# Tuning a nanobody against CARD18, mutation by mutation

A cysteine lies on one of the helices of caspase recruitment domain-containing protein 18 (CARD18), with hydrophobic side chains nearby and a run of acidic residues just after it. This surface is the target for a 123-residue nanobody. Every structure and binding effect described here comes from computation, not from experiment.

Target sequence: MADQLLRKKRRIFIHSVGAGTINALLDCLLEDEVISQEDMNKVRDENDTVMDKARVLIDLVTGKGPKSCCKFIKHLCEEDPQLASKMGLH

Starting nanobody: QVQLQESGGGLVQAGGSLRLSCTTSGLTFSILGLSWFRQAPGEEREFVGAISWRTGRTDYADSVKGRFTISRDNAKNTFYLQMNSLKTEDTAVYYCAAFVYVDDEDNTFKSYWGQGTQVTVSS

Modelled complex:
Amino acid sequence: MADQLLRKKRRIFIHSVGAGTINALLDCLLEDEVISQEDMNKVRDENDTVMDKARVLIDLVTGKGPKSCCKFIKHLCEEDPQLASKMGLH
Amino acid sequence: QVQLQESGGGLVQAGGSLRLSCTTSGLTFSILGLSWFRQAPGEEREFVGAISWRTGRTDYADSVKGRFTISRDNAKNTFYLQMNSLKTEDTAVYYCAAFVYVDDEDNTFKSYWGQGTQVTVSS
Repeated sequence: MADQLLRKKRRIFIHSVGAGTINALLDCLLEDEVISQEDMNKVRDENDTVMDKARVLIDLVTGKGPKSCCKFIKHLCEEDPQLASKMGLH
Repeated sequence: QVQLQESGGGLVQAGGSLRLSCTTSGLTFSILGLSWFRQAPGEEREFVGAISWRTGRTDYADSVKGRFTISRDNAKNTFYLQMNSLKTEDTAVYYCAAFVYVDDEDNTFKSYWGQGTQVTVSS
């Protein structure tokens, strides 16, 4: 299940992702309607560090269920192949 | 069923060039990306580079950046690793791997690996 896979990769994502990839993921997930504008504002505006933004984002998506996690993983693989490889998504 | 087969390995002099191929079969529009890895004897498998299927974006390990290029040929269902300015440190078995999304209830992501092709760089 995609949500179980994402839970296993939570720590690596938080500690390895850069701001550019977070911004790309936010844009992709908003376009796919995985996240709302309110969700995007929370991740972007209510967190000061990249790691905190990453934490809120991955936890928010994980809480939305397996289909949302699947879309997250697809976008991550497309936007940041090297991070995806580091997370074992290859 | 998805299958991958590498080819194009062999013996090449340092400073030379070699092009590896990864021929895919059974792949559909569900492939997310293709990666190249390498493994020298007694070492762990090392990431070389990857190409995203939908966007064509490529990323490379620092050790090969500027020397290696990944491309694809849609007409032949083939991905390539162009290796230039080869060094003895590039000697390894090279593998391609495909990350695939399977749209079913239980299995959403799968990895498929080729058998590998030997590249030997002599001085």

Residues are numbered sequentially along each chain, not by antibody convention. At the start, the nanobody's CDR1 loop meets the target's K74 and C77, CDR2 lies along E78 to Q82, and CDR3 reaches L5, C70, I73 and L89. Each trial mutates the parent, meaning the best nanobody so far, and is compared with it.

## Trial 1: T58->I and D106->G

T58 in CDR2 has no steady contact with the target, and D106 in CDR3 only grazes the target's M1. Together the mutations are predicted to be helpful, and both are carried forward.

I58 still makes no steady contact, and G106 brushes M1 and A2. The nanobody's S52 and T55 gain hydrogen bonds to the target's E78 backbone. These may contribute, but neither mutation can be credited alone.

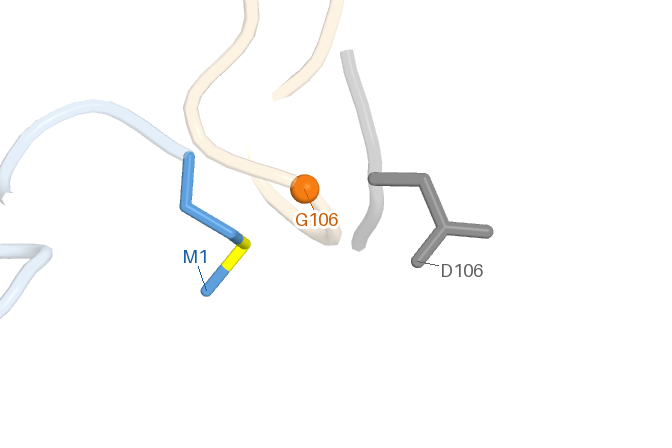
D106->G near the target's M1, with the old side chain in gray, the new in orange and target residues in blue. Only one of the repeated predictions is pictured each time, with dashes for its possible hydrogen bonds; only those that persist from model to model count as bonds in the text.

## Trial 2: G33->V

G33 in CDR1 has no side chain and no steady contact. Valine here is predicted to be very helpful and enters the parent.

V33 packs against the target's C77. The nanobody's S35 gains a hydrogen bond to the target's S85, F37 meets L89 and A50 meets P81, although S52 and R54 lose some contact with E78. The small hydrophobic side chain probably fills a gap and seats the surrounding surface better.

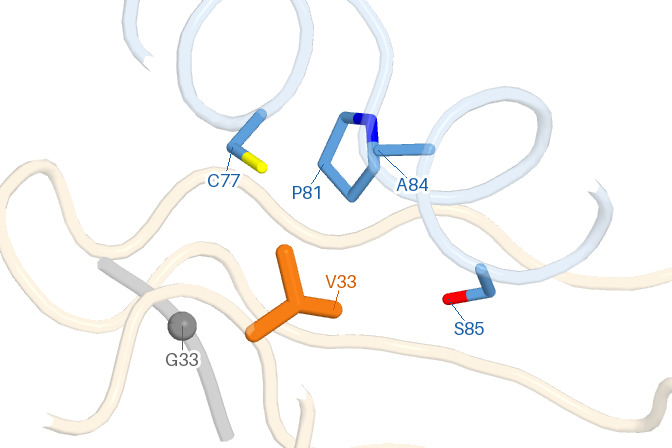
G33->V with the target's C77, P81, A84 and S85.

## Trial 3: Y101->F

Y101 in CDR3 rests against the target's C70 and K74. Removing its hydroxyl is predicted to be harmless, but brings no gain, so the parent stands.

F101 touches the same residues, suggesting that the ring makes the contact and the hydroxyl adds little.

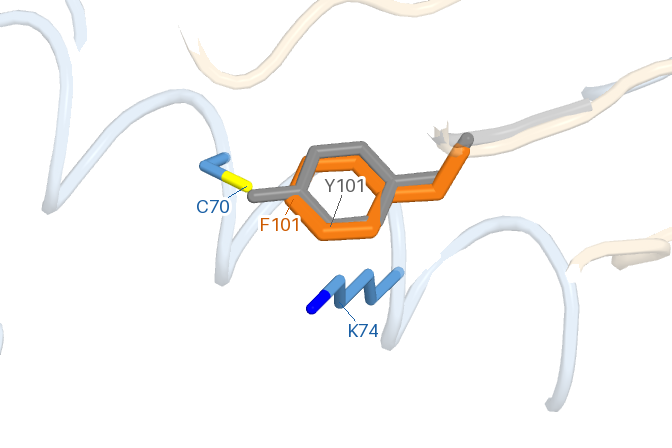
Y101->F beside the target's C70 and K74.

## Trial 4: I51->F and R54->N

In CDR2, I51 skims the target's P81, while R54 forms a salt bridge with E78. The predicted effect is neutral, and neither mutation is kept.

F51 has no steady contact. N54 packs against E78 and hydrogen bonds to it, so an uncharged polar group may be able to replace the salt bridge.

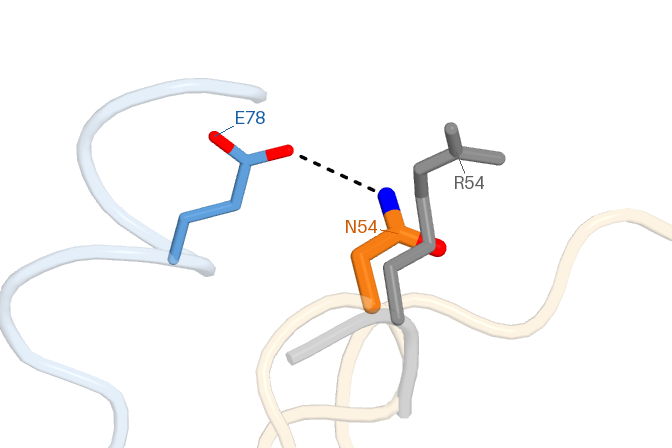
R54->N next to the target's E78.

## Trial 5: T55->S and Y101->F

T55 in CDR2 leans on the target's E78, and Y101 on C70 and K74. This combination is predicted to be harmless, leaving the parent in place.

F101 keeps the ring contacts. S55 hydrogen bonds to E78, S52 regains its contacts there, and V33 reaches the target's P81, but R54 loses its salt bridge. The gains and the loss may cancel.

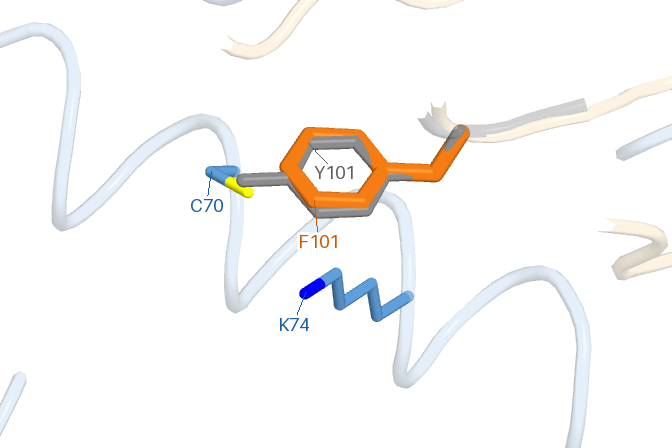
Y101->F against the target's C70 and K74.

## Trial 6: T108->Y and F109->E

In CDR3, T108 has no steady contact, whereas F109 packs against the target's A2, L5, C70 and I73. The pair is predicted to be very harmful and is dropped.

Y108 merely brushes M1, and E109 holds no steady contact, though G106 and S111 gain hydrogen bonds to the target's backbone. The likely cost is trading an aromatic ring for a charge, which a nonpolar patch cannot easily accommodate.

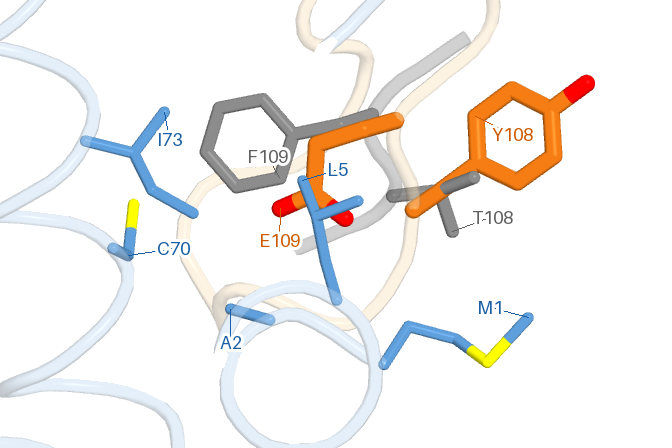
F109->E and T108->Y with the target's M1, A2, L5, C70 and I73.

## Trial 7: T55->V and Y101->F

T55 touches the target's E78, and Y101 touches C70 and K74. Losing both hydroxyls is predicted to make no real difference, so the parent is unchanged.

V55 and F101 preserve those contacts, and the nanobody's R57 gains a salt bridge to the target's E79. Position 55 apparently does not need a polar side chain.

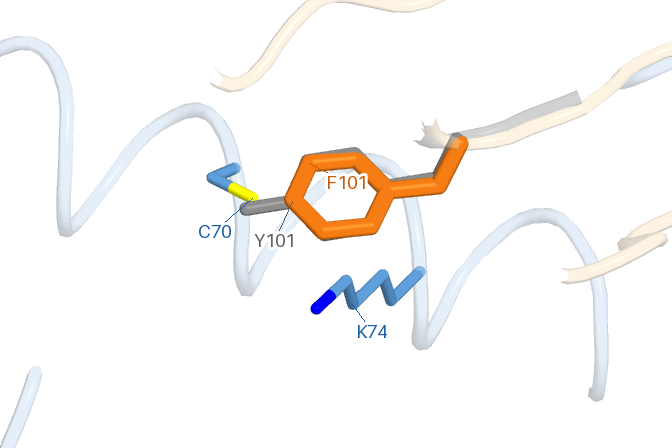
Y101->F alongside the target's C70 and K74.

## Trial 8: V33->L

V33 sits against the target's C77. Lengthening it to leucine is predicted to be harmful, and valine stays.

L33 touches both C77 and P81, and the nanobody's F99 and W113 meet the target's H90. However, the S35, F37 and A50 contacts that arrived with valine disappear. Glycine seems too small for this space and leucine too large.

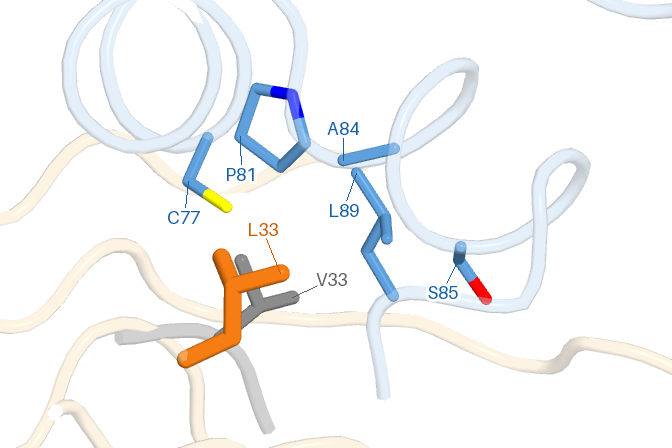
V33->L among the target's C77, P81, A84, S85 and L89.

## Trial 9: W53->V and T55->S

W53 in CDR2 makes no steady contact, while T55 packs against the target's E78. Predicted to be helpful together, both mutations join the parent.

S55 keeps that packing and hydrogen bonds to the E78 backbone, and S52 also packs against E78. V53 has no steady contact. Since serine brought no gain in trial 5, removing the bulky tryptophan may help the loop settle, but that mutation is never tested alone.

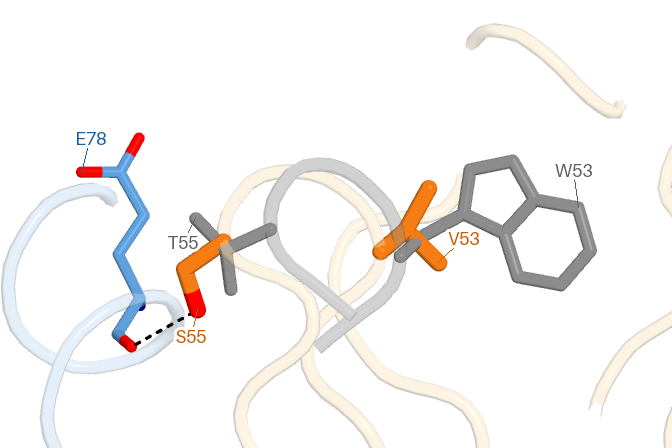
T55->S and W53->V near the target's E78.

## Trial 10: N107->F and F109->W

N107 in CDR3 touches the target's C70, and F109 spans A2, L5, C70, I73 and K74. Enlarging both is predicted to be very harmful, and the variant is discarded.

F107 reaches P66, K67 and C70, but W109 loses C70 and K74. The nanobody shifts, breaking the contacts of L32 with C77, S35 with S85 and F37 with L89. The added bulk may push it out of position.

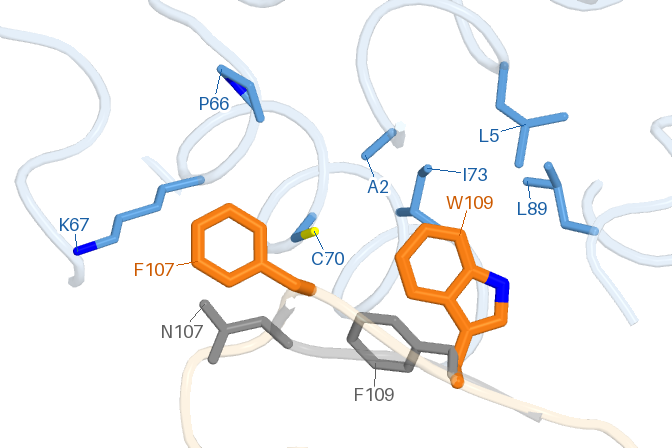
F109->W and N107->F around the target's L5, P66, C70 and I73, with the parent laid onto the new pose.

## Trial 11: L32->Y and S52->K

L32 in CDR1 packs against the target's C77. S52 hydrogen bonds to the C77 backbone and touches E78 and P81. The prediction is that the pair is very harmful, so neither is kept.

The variant has no reliable modelled placement, leaving no contacts to interpret. Crowding near C77 is plausible, since both side chains grow.

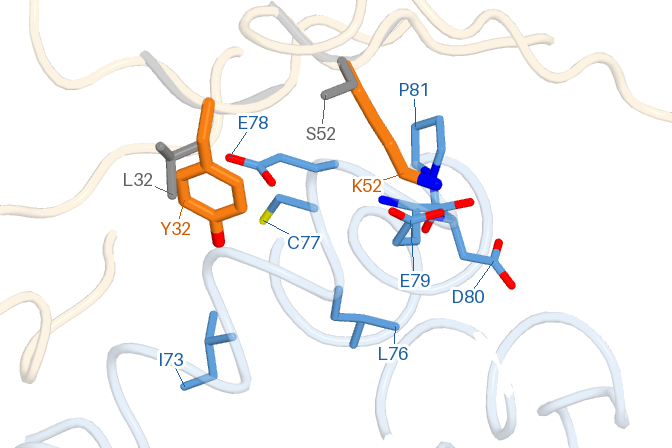
S52->K and L32->Y near the target's C77, E78 and P81, with the variant laid onto the parent's pose.

## Trial 12: I51->H and F109->M

I51 lightly touches the target's P81, and F109 covers the patch around L5 and I73. These mutations are predicted to be very harmful and are rejected.

H51 still skims P81, while M109 retains only L5 and I73. The nanobody's D59 loses its hydrogen bond to the Q82 backbone, and R54 nears the target's like-charged K74. Flexible methionine probably covers the patch less well than a ring, though H51 may share the blame.

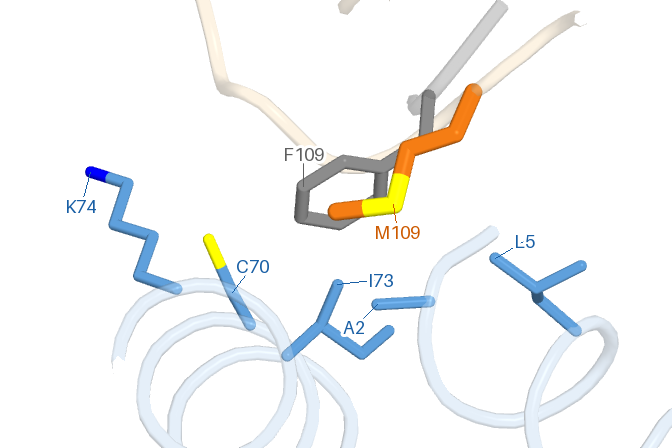
F109->M with the target's A2, L5, C70, I73 and K74.

## Trial 13: R57->I and N107->F

R57 in CDR2 packs against the target's E79 and P81 and hydrogen bonds to the E79 backbone. N107 touches C70. The pair is predicted to be harmless, without displacing the parent.

I57 keeps the packing but loses the hydrogen bond. F107 contacts P66, K67 and C70 and forms a backbone hydrogen bond with A2. Its tolerance here points to W109 as the likelier problem in trial 10.

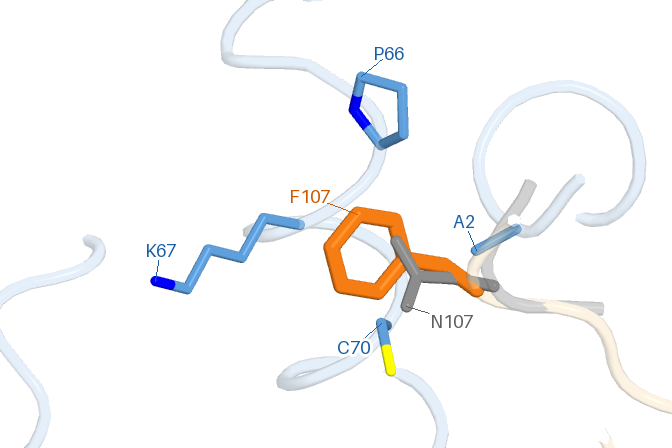
N107->F beside the target's A2, P66, K67 and C70.

## Trial 14: R54->T and Y101->F

R54 packs against the target's E78 and forms a salt bridge with it, while Y101 meets C70 and K74. Little change is predicted, and the parent remains.

F101 holds its contacts, but T54 only grazes E78 and S52 stops packing there. The salt bridge again looks dispensable, perhaps because water competes for such charges.

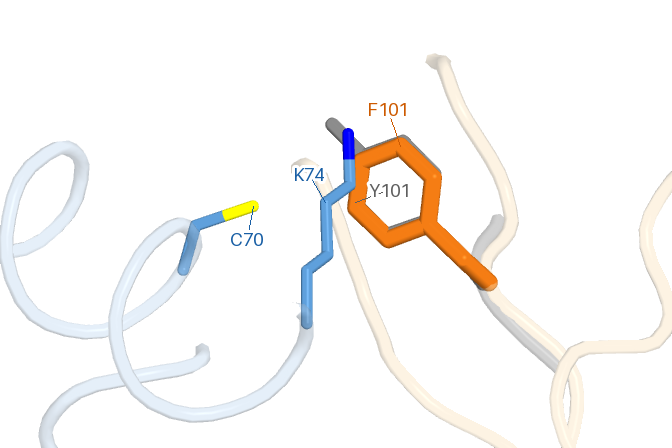
Y101->F next to the target's C70 and K74.

## Trial 15: S111->R

S111 in CDR3 makes only slight contact with the target's G88 and L89. Arginine is predicted to be very harmful, so serine stays.

The variant cannot be placed on the target with confidence. A long, charged side chain may simply not fit here: light contact does not guarantee spare room.

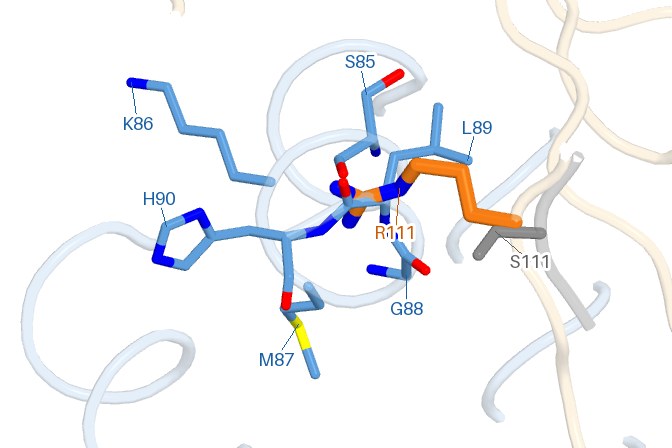
S111->R near the target's G88, L89 and H90, with the variant laid onto the parent's pose.

## Trial 16: R57->K

R57 lies against the target's E79 and P81 and hydrogen bonds to the E79 backbone. The swap is predicted to be harmless and is not adopted.

K57 reproduces these contacts, as suits another long, positive side chain.

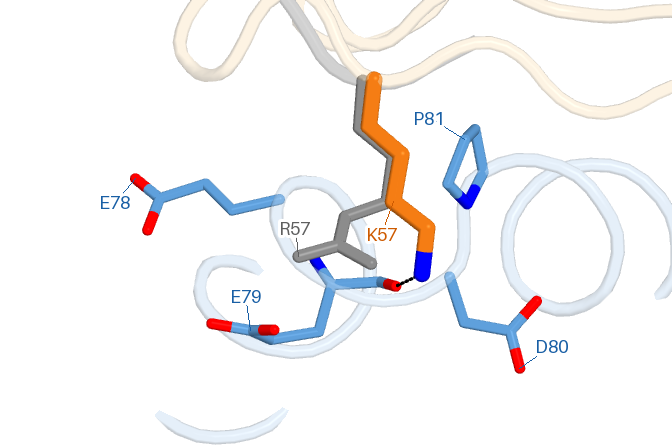
R57->K along the target's E78, E79, D80 and P81.

## Trial 17: R57->K and N107->E

R57 contacts the target's E79 and P81, and N107 contacts C70. With a neutral predicted effect, the pair leaves the parent as it is.

K57 again mimics arginine, while E107 leaves C70 and just brushes M1. The contact between position 107 and C70 apparently matters little.

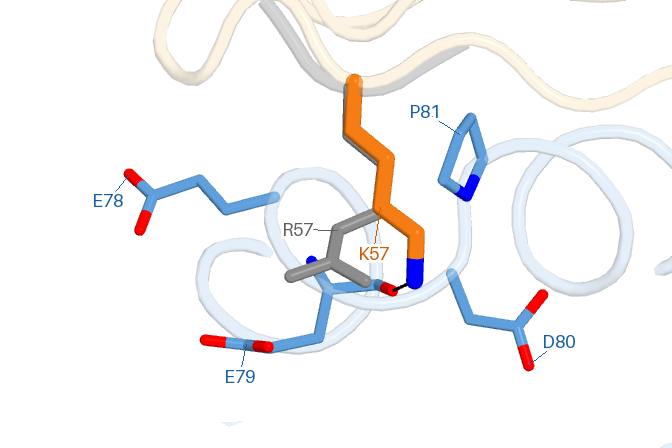
R57->K by the target's E79 and P81.

## Trial 18: F99->L and F109->L

F99 in CDR3 packs against the target's L5, I73, C77, G88 and L89, and F109 against A2, L5, C70, I73 and K74. Replacing both rings is predicted to be very harmful, and the parent is retained.

L99 touches only C77 and H90, and L109 only C70 and I73. The nanobody shifts, gaining hydrogen bonds to H90 but losing the same L32, S35 and F37 contacts as in trial 10. The leucines are probably too small to cover this surface, though their separate effects are unknown.

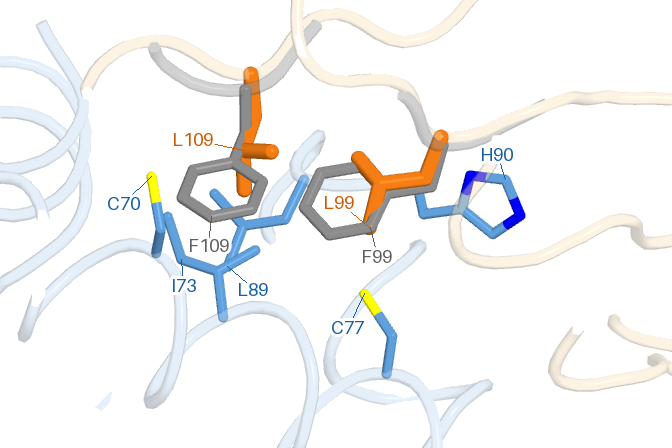
F99->L and F109->L with the target's C70, I73, C77, L89 and H90, the parent laid onto the new pose.

## The resulting nanobody

The best design comes from trial 9 and carries G33->V, W53->V, T55->S, T58->I and D106->G. It is predicted to bind far better than the starting nanobody, with a confidently modelled interface.

Final nanobody: QVQLQESGGGLVQAGGSLRLSCTTSGLTFSILVLSWFRQAPGEEREFVGAISVRSGRIDYADSVKGRFTISRDNAKNTFYLQMNSLKTEDTAVYYCAAFVYVDDEGNTFKSYWGQGTQVTVSS

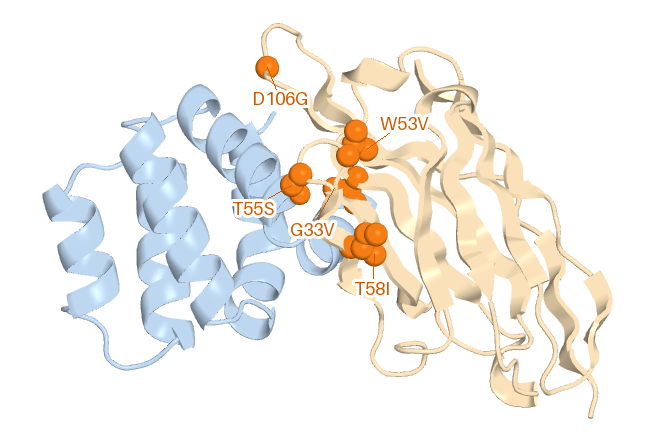
The final complex, with the target pale blue, the nanobody pale orange and changed side chains as orange spheres.

## What CARD18 wants from a binder

The predictions favor well-fitted hydrophobic side chains over the target's L5, C70, I73, C77 and L89. On the nanobody, that means phenylalanines at 99 and 109, a ring at 101, and valine at 33 beside L32. Every variant replacing F109 fares far worse, although each also carries a second mutation. The modelled interface is completed by F37 and W113 against the target's L89, and by S35 bonding to S85.

Along the target's acidic stretch, the favored design uses serines at 52 and 55 to hydrogen bond to the backbone. Positive charge at 54 or 57 appears optional, and position 107 accepts very different side chains.

The predictions argue against leucine at 33, arginine at 111, enlarging 32 and 52 together, and giving up the phenylalanine at 109, whether for a charged, larger or more flexible side chain.